# Designing a nanobody against YoeB

The target is the bacterial endoribonuclease YoeB: MELRWSKNALKDIEYWKKTDSTKVKRIKELINNIVDSPYEGIGKPEPLRFEWTGYWSRRINSEHRLIYKYNEQYIEIVSCRYHYGK

The starting nanobody, numbered sequentially along its chain: QVQLQESGGGLVQAGGSLRLSCAASGSKNSEFDDDWDRQAPGKQRELVATILRNGRVFYADSVKGRFTISRDNAKNTVYLQMNSLKPEDTAVYYCNADDSGSKKGGGPYWGQGTQVTVSS

Predicted starting complex, target first:
Amino acid sequence: MELRWSKNALKDIEYWKKTDSTKVKRIKELINNIVDSPYEGIGKPEPLRFEWTGYWSRRINSEHRLIYKYNEQYIEIVSCRYHYGK
Amino acid sequence: QVQLQESGGGLVQAGGSLRLSCAASGSKNSEFDDDWDRQAPGKQRELVATILRNGRVFYADSVKGRFTISRDNAKNTVYLQMNSLKPEDTAVYYCNADDSGSKKGGGPYWGQGTQVTVSS
């Protein structure tokens, strides 16, 4: 099982490492939970709709979301900054 | 509190190999996630490799198949084996550790970095 980061998500995590370490900590907490339980757990897991069908979100906080896709081969982190649709 | 110290950097010819070490002291344990990041002059820092506390790994596309992250919990040390090095791998390499299971403590902690220079 592989962990993948999109180019956008890599920019997001490096942004957080530089500006607010509490977000790094939360994002990694969410990723570890996704690995163990991809569709249930912390951060209010929700499936996305429309052009994002197949992707899920977890809450980083009220403003920011972790957007991911899970399958049997890998977990792809698509975004970890901002709210989807904003 | 955790202190991290990188070592193993240096000058190497293209095609060569290096092994970076990130030795931890203090309260680091097996519940930490560990990263290697790098920063080339004039560029933004980028994530190179991750090993989660449960052993799952990530590699940036630019290093996949050439670099291997590993961890020795008995020595409290994280390694980055770098093979088939290219000039574009030239950067300062940083390790960091994060206790993602603890809300109030446990990181991220950073080392001071080790220089890797790959000559053509």

Nothing here was measured in a laboratory: every structure is modelled, and every outcome is judged from the predicted interface.

## The CDR loops and YoeB's helical face

Problem: The first step applies Gly105Asp to the nanobody's CDR3. How does it compare with the starting design?

Solution: It is a predicted loss, so the starting design remains the incumbent. The Gly105 backbone hydrogen-bonds to target Lys25, whereas the mutant has no reliable pose. An acid near a lysine might seem attractive, and the contacts do not explain the result.

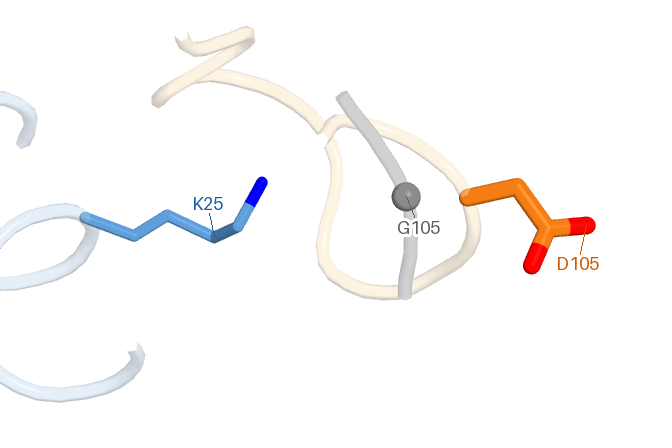
Gly105Asp near target Lys25, with the old side chain in gray, the new in orange and target residues in blue. Only one of the repeated predictions is pictured each time, with dashes for its possible hydrogen bonds; a bond that most other predictions lack is treated as absent in the text.

Problem: What does Asp33Phe do in CDR1?

Solution: The modelled interface deteriorates sharply. Asp33 rests against target Lys28 and hydrogen-bonds to target Asn32; with phenylalanine, the complex cannot be placed confidently. A large nonpolar ring probably suits this polar spot poorly.

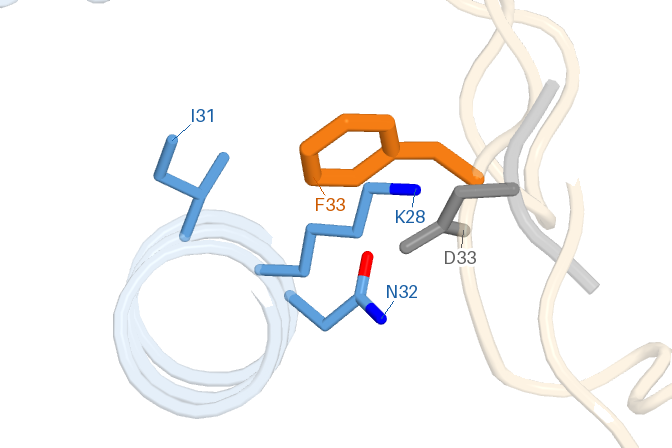
Asp33Phe with target Lys28, Ile31 and Asn32.

Problem: How does Leu52Arg, in CDR2, affect the prediction?

Solution: Predicted affinity is far lower. Leu52 lies against target Asn32, but the mutant yields no dependable pose. Arginine may be too long here, and its charge could be unwelcome near target Lys28.

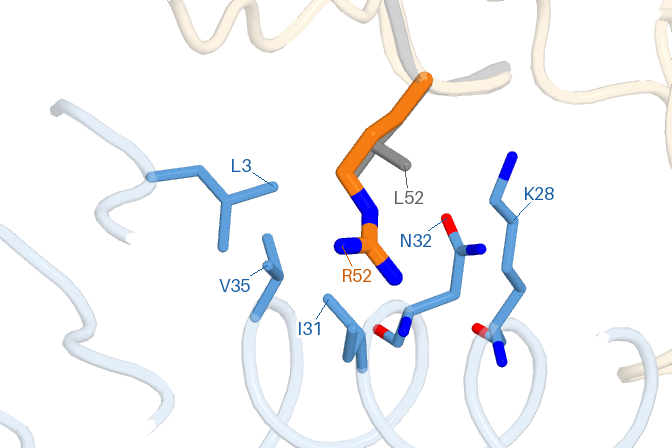
Leu52Arg laid onto the earlier pose, with target Leu3, Lys28, Ile31, Asn32 and Val35.

Problem: Asp33Glu lengthens the CDR1 acid by one carbon. What follows?

Solution: This is a large predicted loss. The aspartate's contacts with target Lys28 and Asn32 give way to an uncertain pose. Since the charge is unchanged, side-chain length seems to matter.

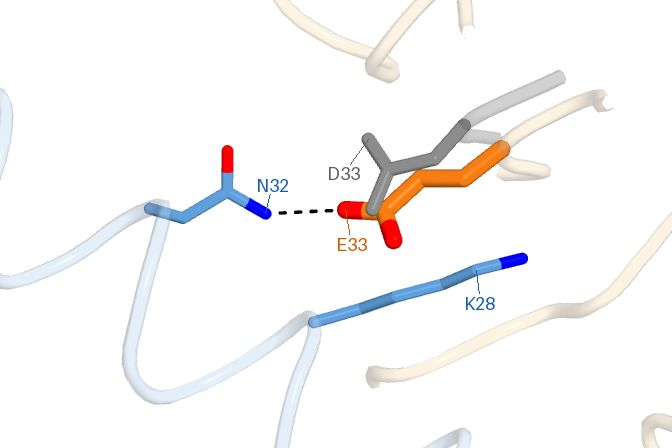
Asp33Glu with target Lys28 and Asn32.

Problem: What is the effect of Asp98Val in CDR3?

Solution: The modelled interface improves greatly, and the mutant becomes the incumbent. Asp98 touches target Lys25 without forming a salt bridge. Val98 lies against both Lys25 and Lys28 of the target, while binder Pro108 gains contact with target Val24. Lysine has a long hydrocarbon stem, which valine can plausibly cover without the cost of stripping water from a carboxylate.

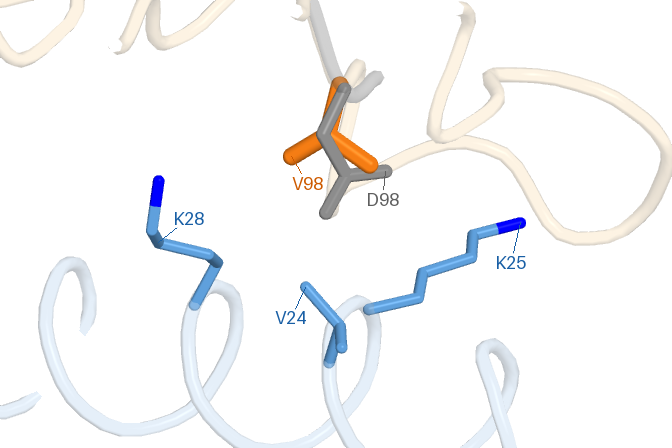
Asp98Val with target Val24, Lys25 and Lys28.

## CDR2 and target Asn32

Problem: With Val98 in place, the next step is Arg53Lys in CDR2. How does it fare?

Solution: It brings a predicted gain and joins Val98 in the incumbent. Arg53 leans on target Asn32, whereas Lys53 makes no lasting target contact and the pose shifts. Binder Gln44 now hydrogen-bonds to the backbone of target Lys7 and touches target Leu10, and binder Leu52 reaches target Lys28.

Binder Asp37 also leaves the like-charged target Glu14, although the Asp33 hydrogen bond to target Asn32 and the Leu47 contact with target Leu10 disappear. The benefit probably comes indirectly, through the new seating.

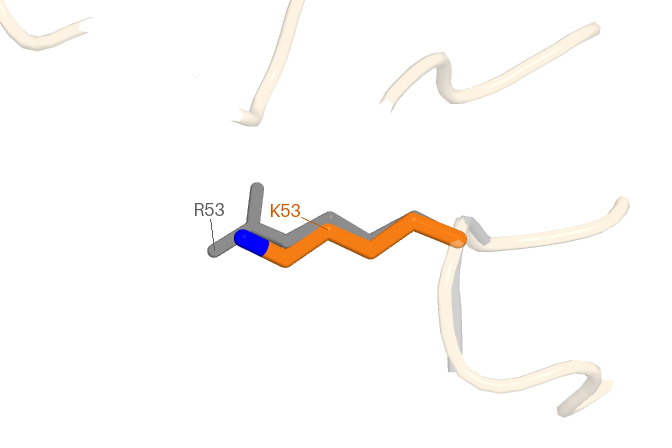
Arg53Lys with the old binder laid onto the new pose; no target residue is close enough to be drawn.

Problem: What happens when CDR2 receives Leu52Phe?

Solution: The mutation is predicted to weaken binding severely. Leu52 sits against target Lys28 and Asn32, while Phe52 meets target Leu3 and Ile31 in a shifted pose. Binder Gln44 loses its contacts with target Lys7 and Leu10, and binder Asp37 returns toward target Glu14. Together with the arginine result, this suggests little room for anything larger than leucine.

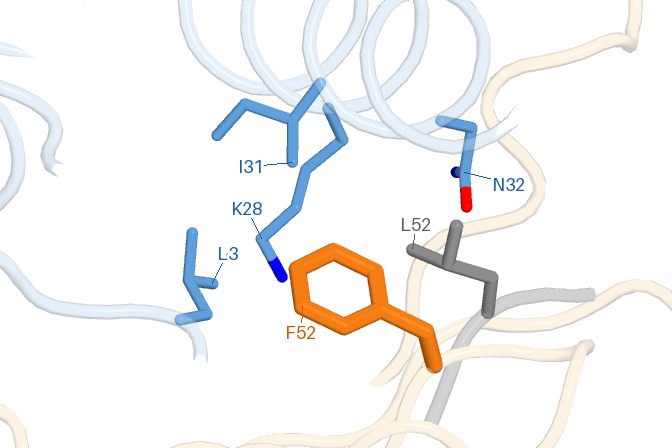
Leu52Phe with target Leu3, Lys28, Ile31 and Asn32.

Problem: How does Asn54Arg, also in CDR2, compare with the incumbent?

Solution: Predicted affinity is lower. Asn54 hydrogen-bonds to target Asn32; Arg54 instead forms a salt bridge with target Asp36. The pose moves, separating binder Gln44 from target Lys7 and Leu10, and binder Leu47 from target Trp5. The new charge pair apparently does not repay those losses.

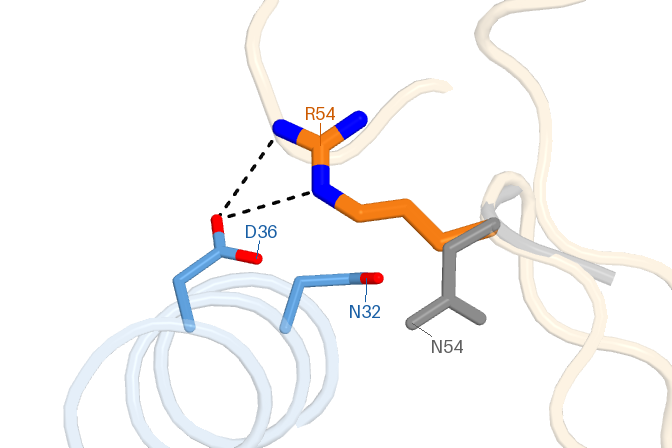
Asn54Arg with target Asn32 and Asp36, the old binder laid onto the new pose.

## YoeB's lysines and N-terminal strand

Problem: What does Asp33Val do in the incumbent's CDR1?

Solution: A large predicted loss results. Both side chains touch target Lys28, but with valine the pose shifts, binder Leu52 leaves that lysine, and Gln44 loses its target contacts. Phenylalanine, glutamate and valine all fare badly here, suggesting that both aspartate's short reach and its polarity matter.

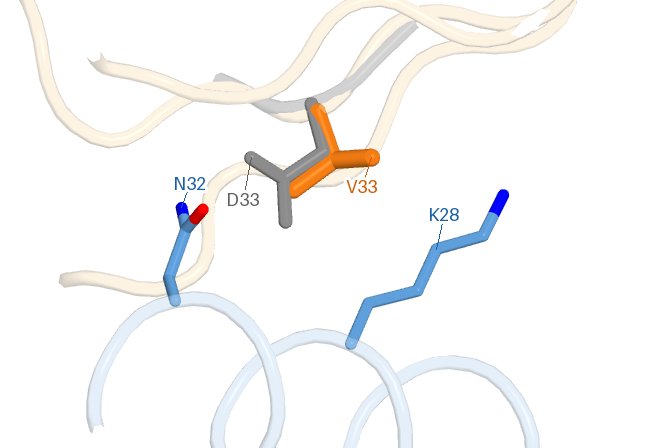
Asp33Val with target Lys28 and Asn32, the old binder laid onto the new pose.

Problem: Asn96Trp places an aromatic ring at the base of CDR3. What is the result?

Solution: The modelled interface deteriorates greatly. Asn96 hydrogen-bonds to target Lys17. Trp96 spreads across target Lys17, Val24 and Lys28 but lacks that bond. As the pose shifts, binder Asp35 loses its salt bridge to Lys17 and Gln44 disengages. The ring's bulk likely disturbs the polar network around that lysine.

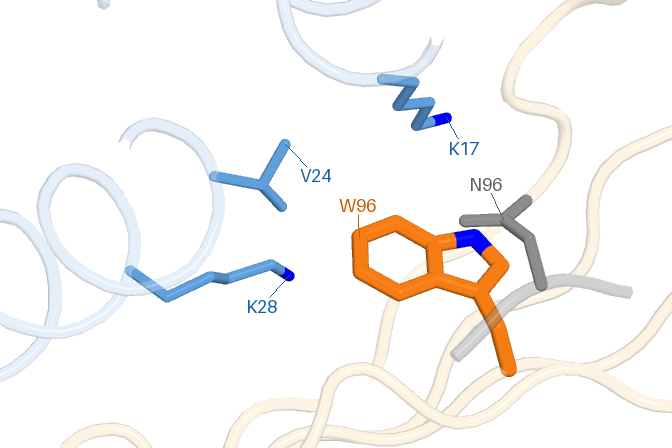
Asn96Trp with target Lys17, Val24 and Lys28.

Problem: How does the interface respond to Phe58Ser in CDR2?

Solution: The mutation is predicted to weaken binding. Phe58 covers a hydrophobic patch formed by target Met1, Leu3, Ile31 and Val35. Ser58 reaches only Leu3, hydrogen-bonding to its backbone, and the altered pose again costs the Gln44 contacts. One hydrogen bond seems a poor substitute for a well-fitted ring.

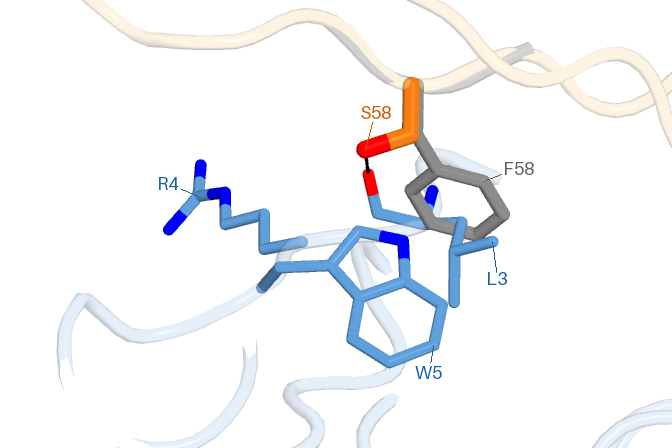
Phe58Ser with target Leu3, Arg4 and Trp5, the old binder laid onto the new pose.

Problem: What comes of Asp99Ser in CDR3?

Solution: This step gives a predicted loss. Either side chain only grazes target Lys25, but the mutant loses the hydrogen bond between that lysine and the backbone of binder Ser102. Asp99 may help shape the loop or attract the nearby positive charge.

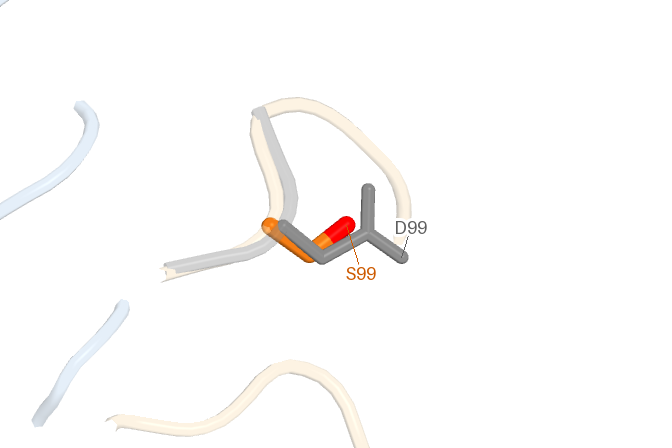
Asp99Ser, with no target residue close enough to be drawn.

Problem: Asp35Lys reverses a charge in CDR1. How does the design fare?

Solution: Predicted affinity is much lower. Asp35 forms salt bridges with target Lys17 and Lys28, while the mutant has no trustworthy pose. A lysine between two target lysines would be expected to turn attraction into repulsion.

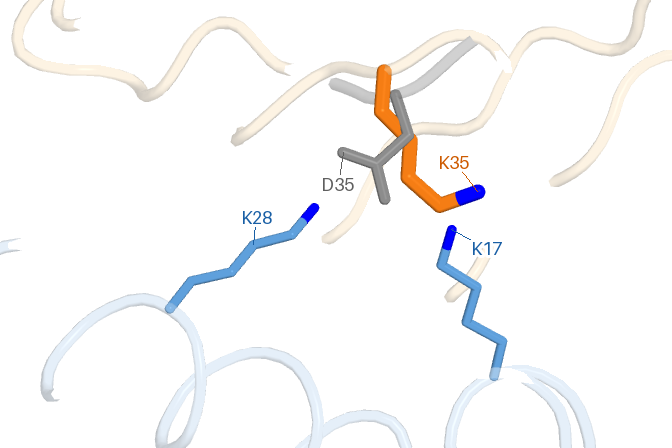
Asp35Lys laid onto the earlier pose, with target Lys17 and Lys28.

## Side chains across the three loops

Problem: What does Asp34Tyr do in CDR1?

Solution: The modelled interface is essentially unchanged, and the incumbent stays. Aspartate and tyrosine alike only brush target Lys28. Unlike its neighbours, this position probably contributes too little for the swap to matter.

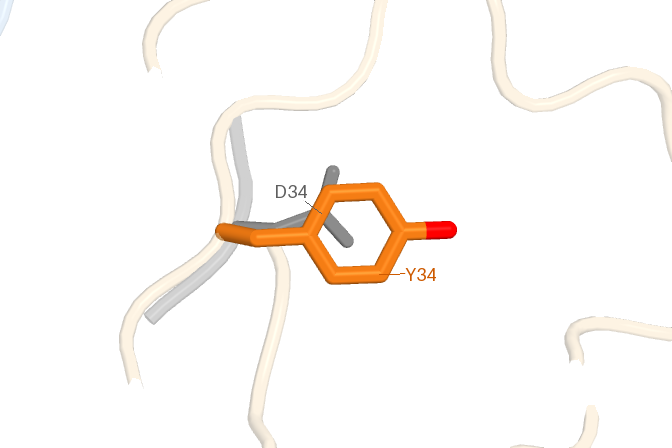
Asp34Tyr, with no target residue close enough to be drawn.

Problem: What is the effect of Gly105Thr in CDR3?

Solution: Predicted affinity stays about level, so the mutation is not kept. Gly105 now scarcely meets target Ser21, whereas Thr105 contacts target Ser21, Thr22 and Lys25. The backbone of binder Ser100 gains a hydrogen bond to Lys25, but binder Pro108 leaves Ser21. These changes may cancel. Glycine is evidently not essential in this pose, though aspartate was unfavorable in the starting design.

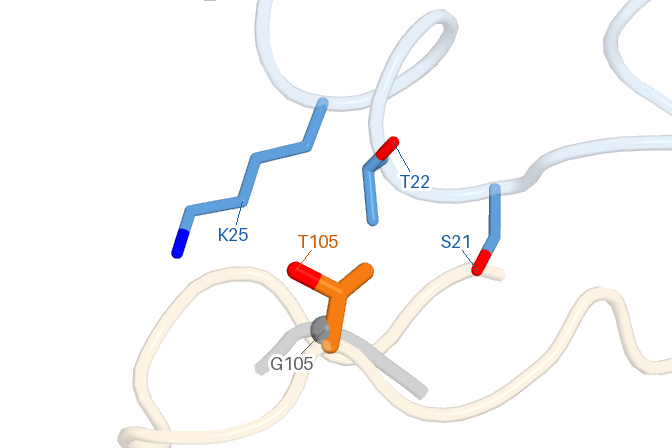
Gly105Thr with target Ser21, Thr22 and Lys25.

Problem: How does Ser100Gln, in the same loop, compare?

Solution: The prediction hardly moves, and the incumbent is retained. Ser100 makes only glancing contact with target Lys25; Gln100 lies against it and hydrogen-bonds to its backbone. Such a bond may merely replace one made with water.

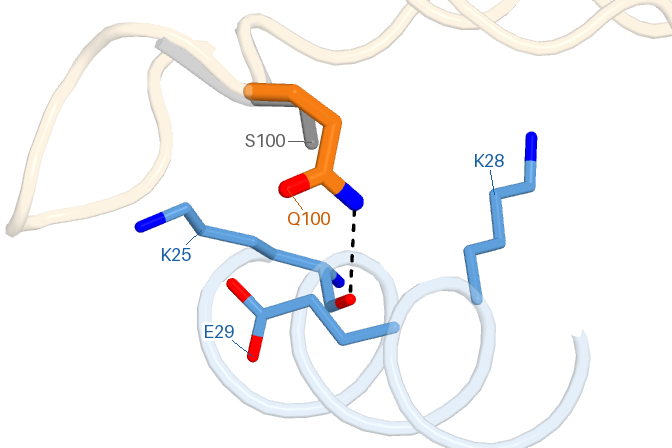
Ser100Gln with target Lys25, Lys28 and Glu29.

Problem: Phe58Tyr adds a hydroxyl to the CDR2 ring. What follows?

Solution: The predicted loss is large. Phe58 nestles among target Met1, Leu3, Ile31 and Val35, but the tyrosine mutant cannot be positioned with confidence. The patch may offer the hydroxyl neither space nor a partner. Serine and tyrosine together point to a need for a close, nonpolar fit.

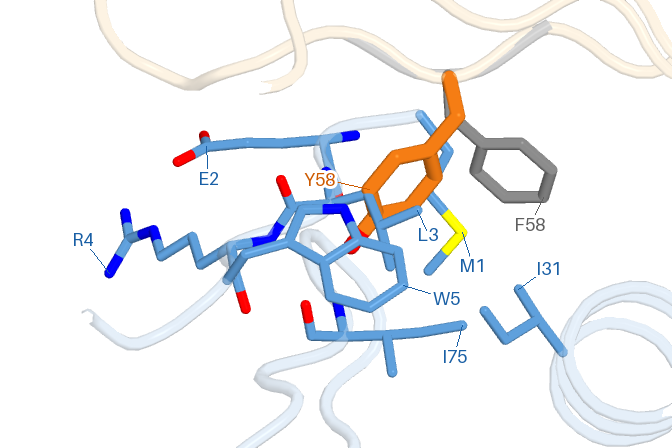
Phe58Tyr laid onto the earlier pose, with target residues Met1 through Trp5, Ile31 and Ile75.

## The whole interface

The best design carries Asp98Val and Arg53Lys. Its interface is confidently modelled and represents a large predicted gain over the start.

Its sequence is: QVQLQESGGGLVQAGGSLRLSCAASGSKNSEFDDDWDRQAPGKQRELVATILKNGRVFYADSVKGRFTISRDNAKNTVYLQMNSLKPEDTAVYYCNAVDSGSKKGGGPYWGQGTQVTVSS

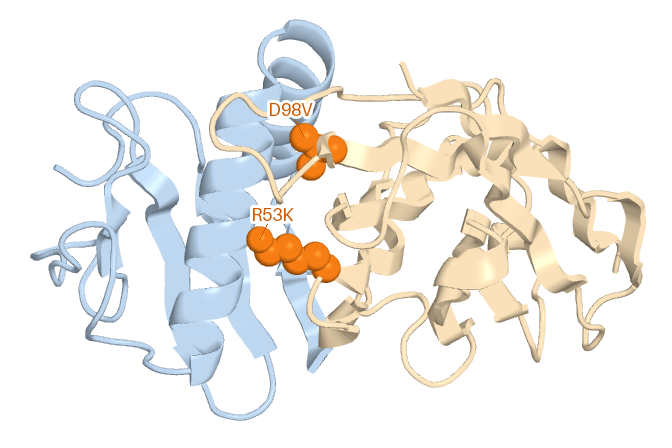
The final complex, with YoeB in pale blue, the nanobody in pale orange and the mutated side chains as orange spheres.

Against YoeB's Lys17 and Lys28, the predictions favor short polar side chains on the binder: Asp35 bridging both, Asn96 bonding to Lys17, and Asp33 beside Lys28. Nearby, they favor a small hydrophobic residue at binder position 98, where valine finally rests on target Ser21 and Val24. They also favor keeping binder Asp99, despite its slight contact.

In CDR2, the predictions favor Phe58 on the target's Met1, Leu3, Ile31 and Val35 patch, with Leu52 and Asn54 against target Asn32. Binder Val57 and Tyr59 add backbone hydrogen bonds to the target's first strand. Lysine is preferred to arginine at binder position 53, in a pose that brings framework Gln44 to target Lys7 and Leu10.

The predictions disfavor extra bulk at binder positions 33, 52 and 96, positive charge at 35 and 54, and a hydroxyl at 58. Binder positions 34, 100 and 105 each tolerate one tested substitution, but added contacts at 100 and 105 bring no predicted gain.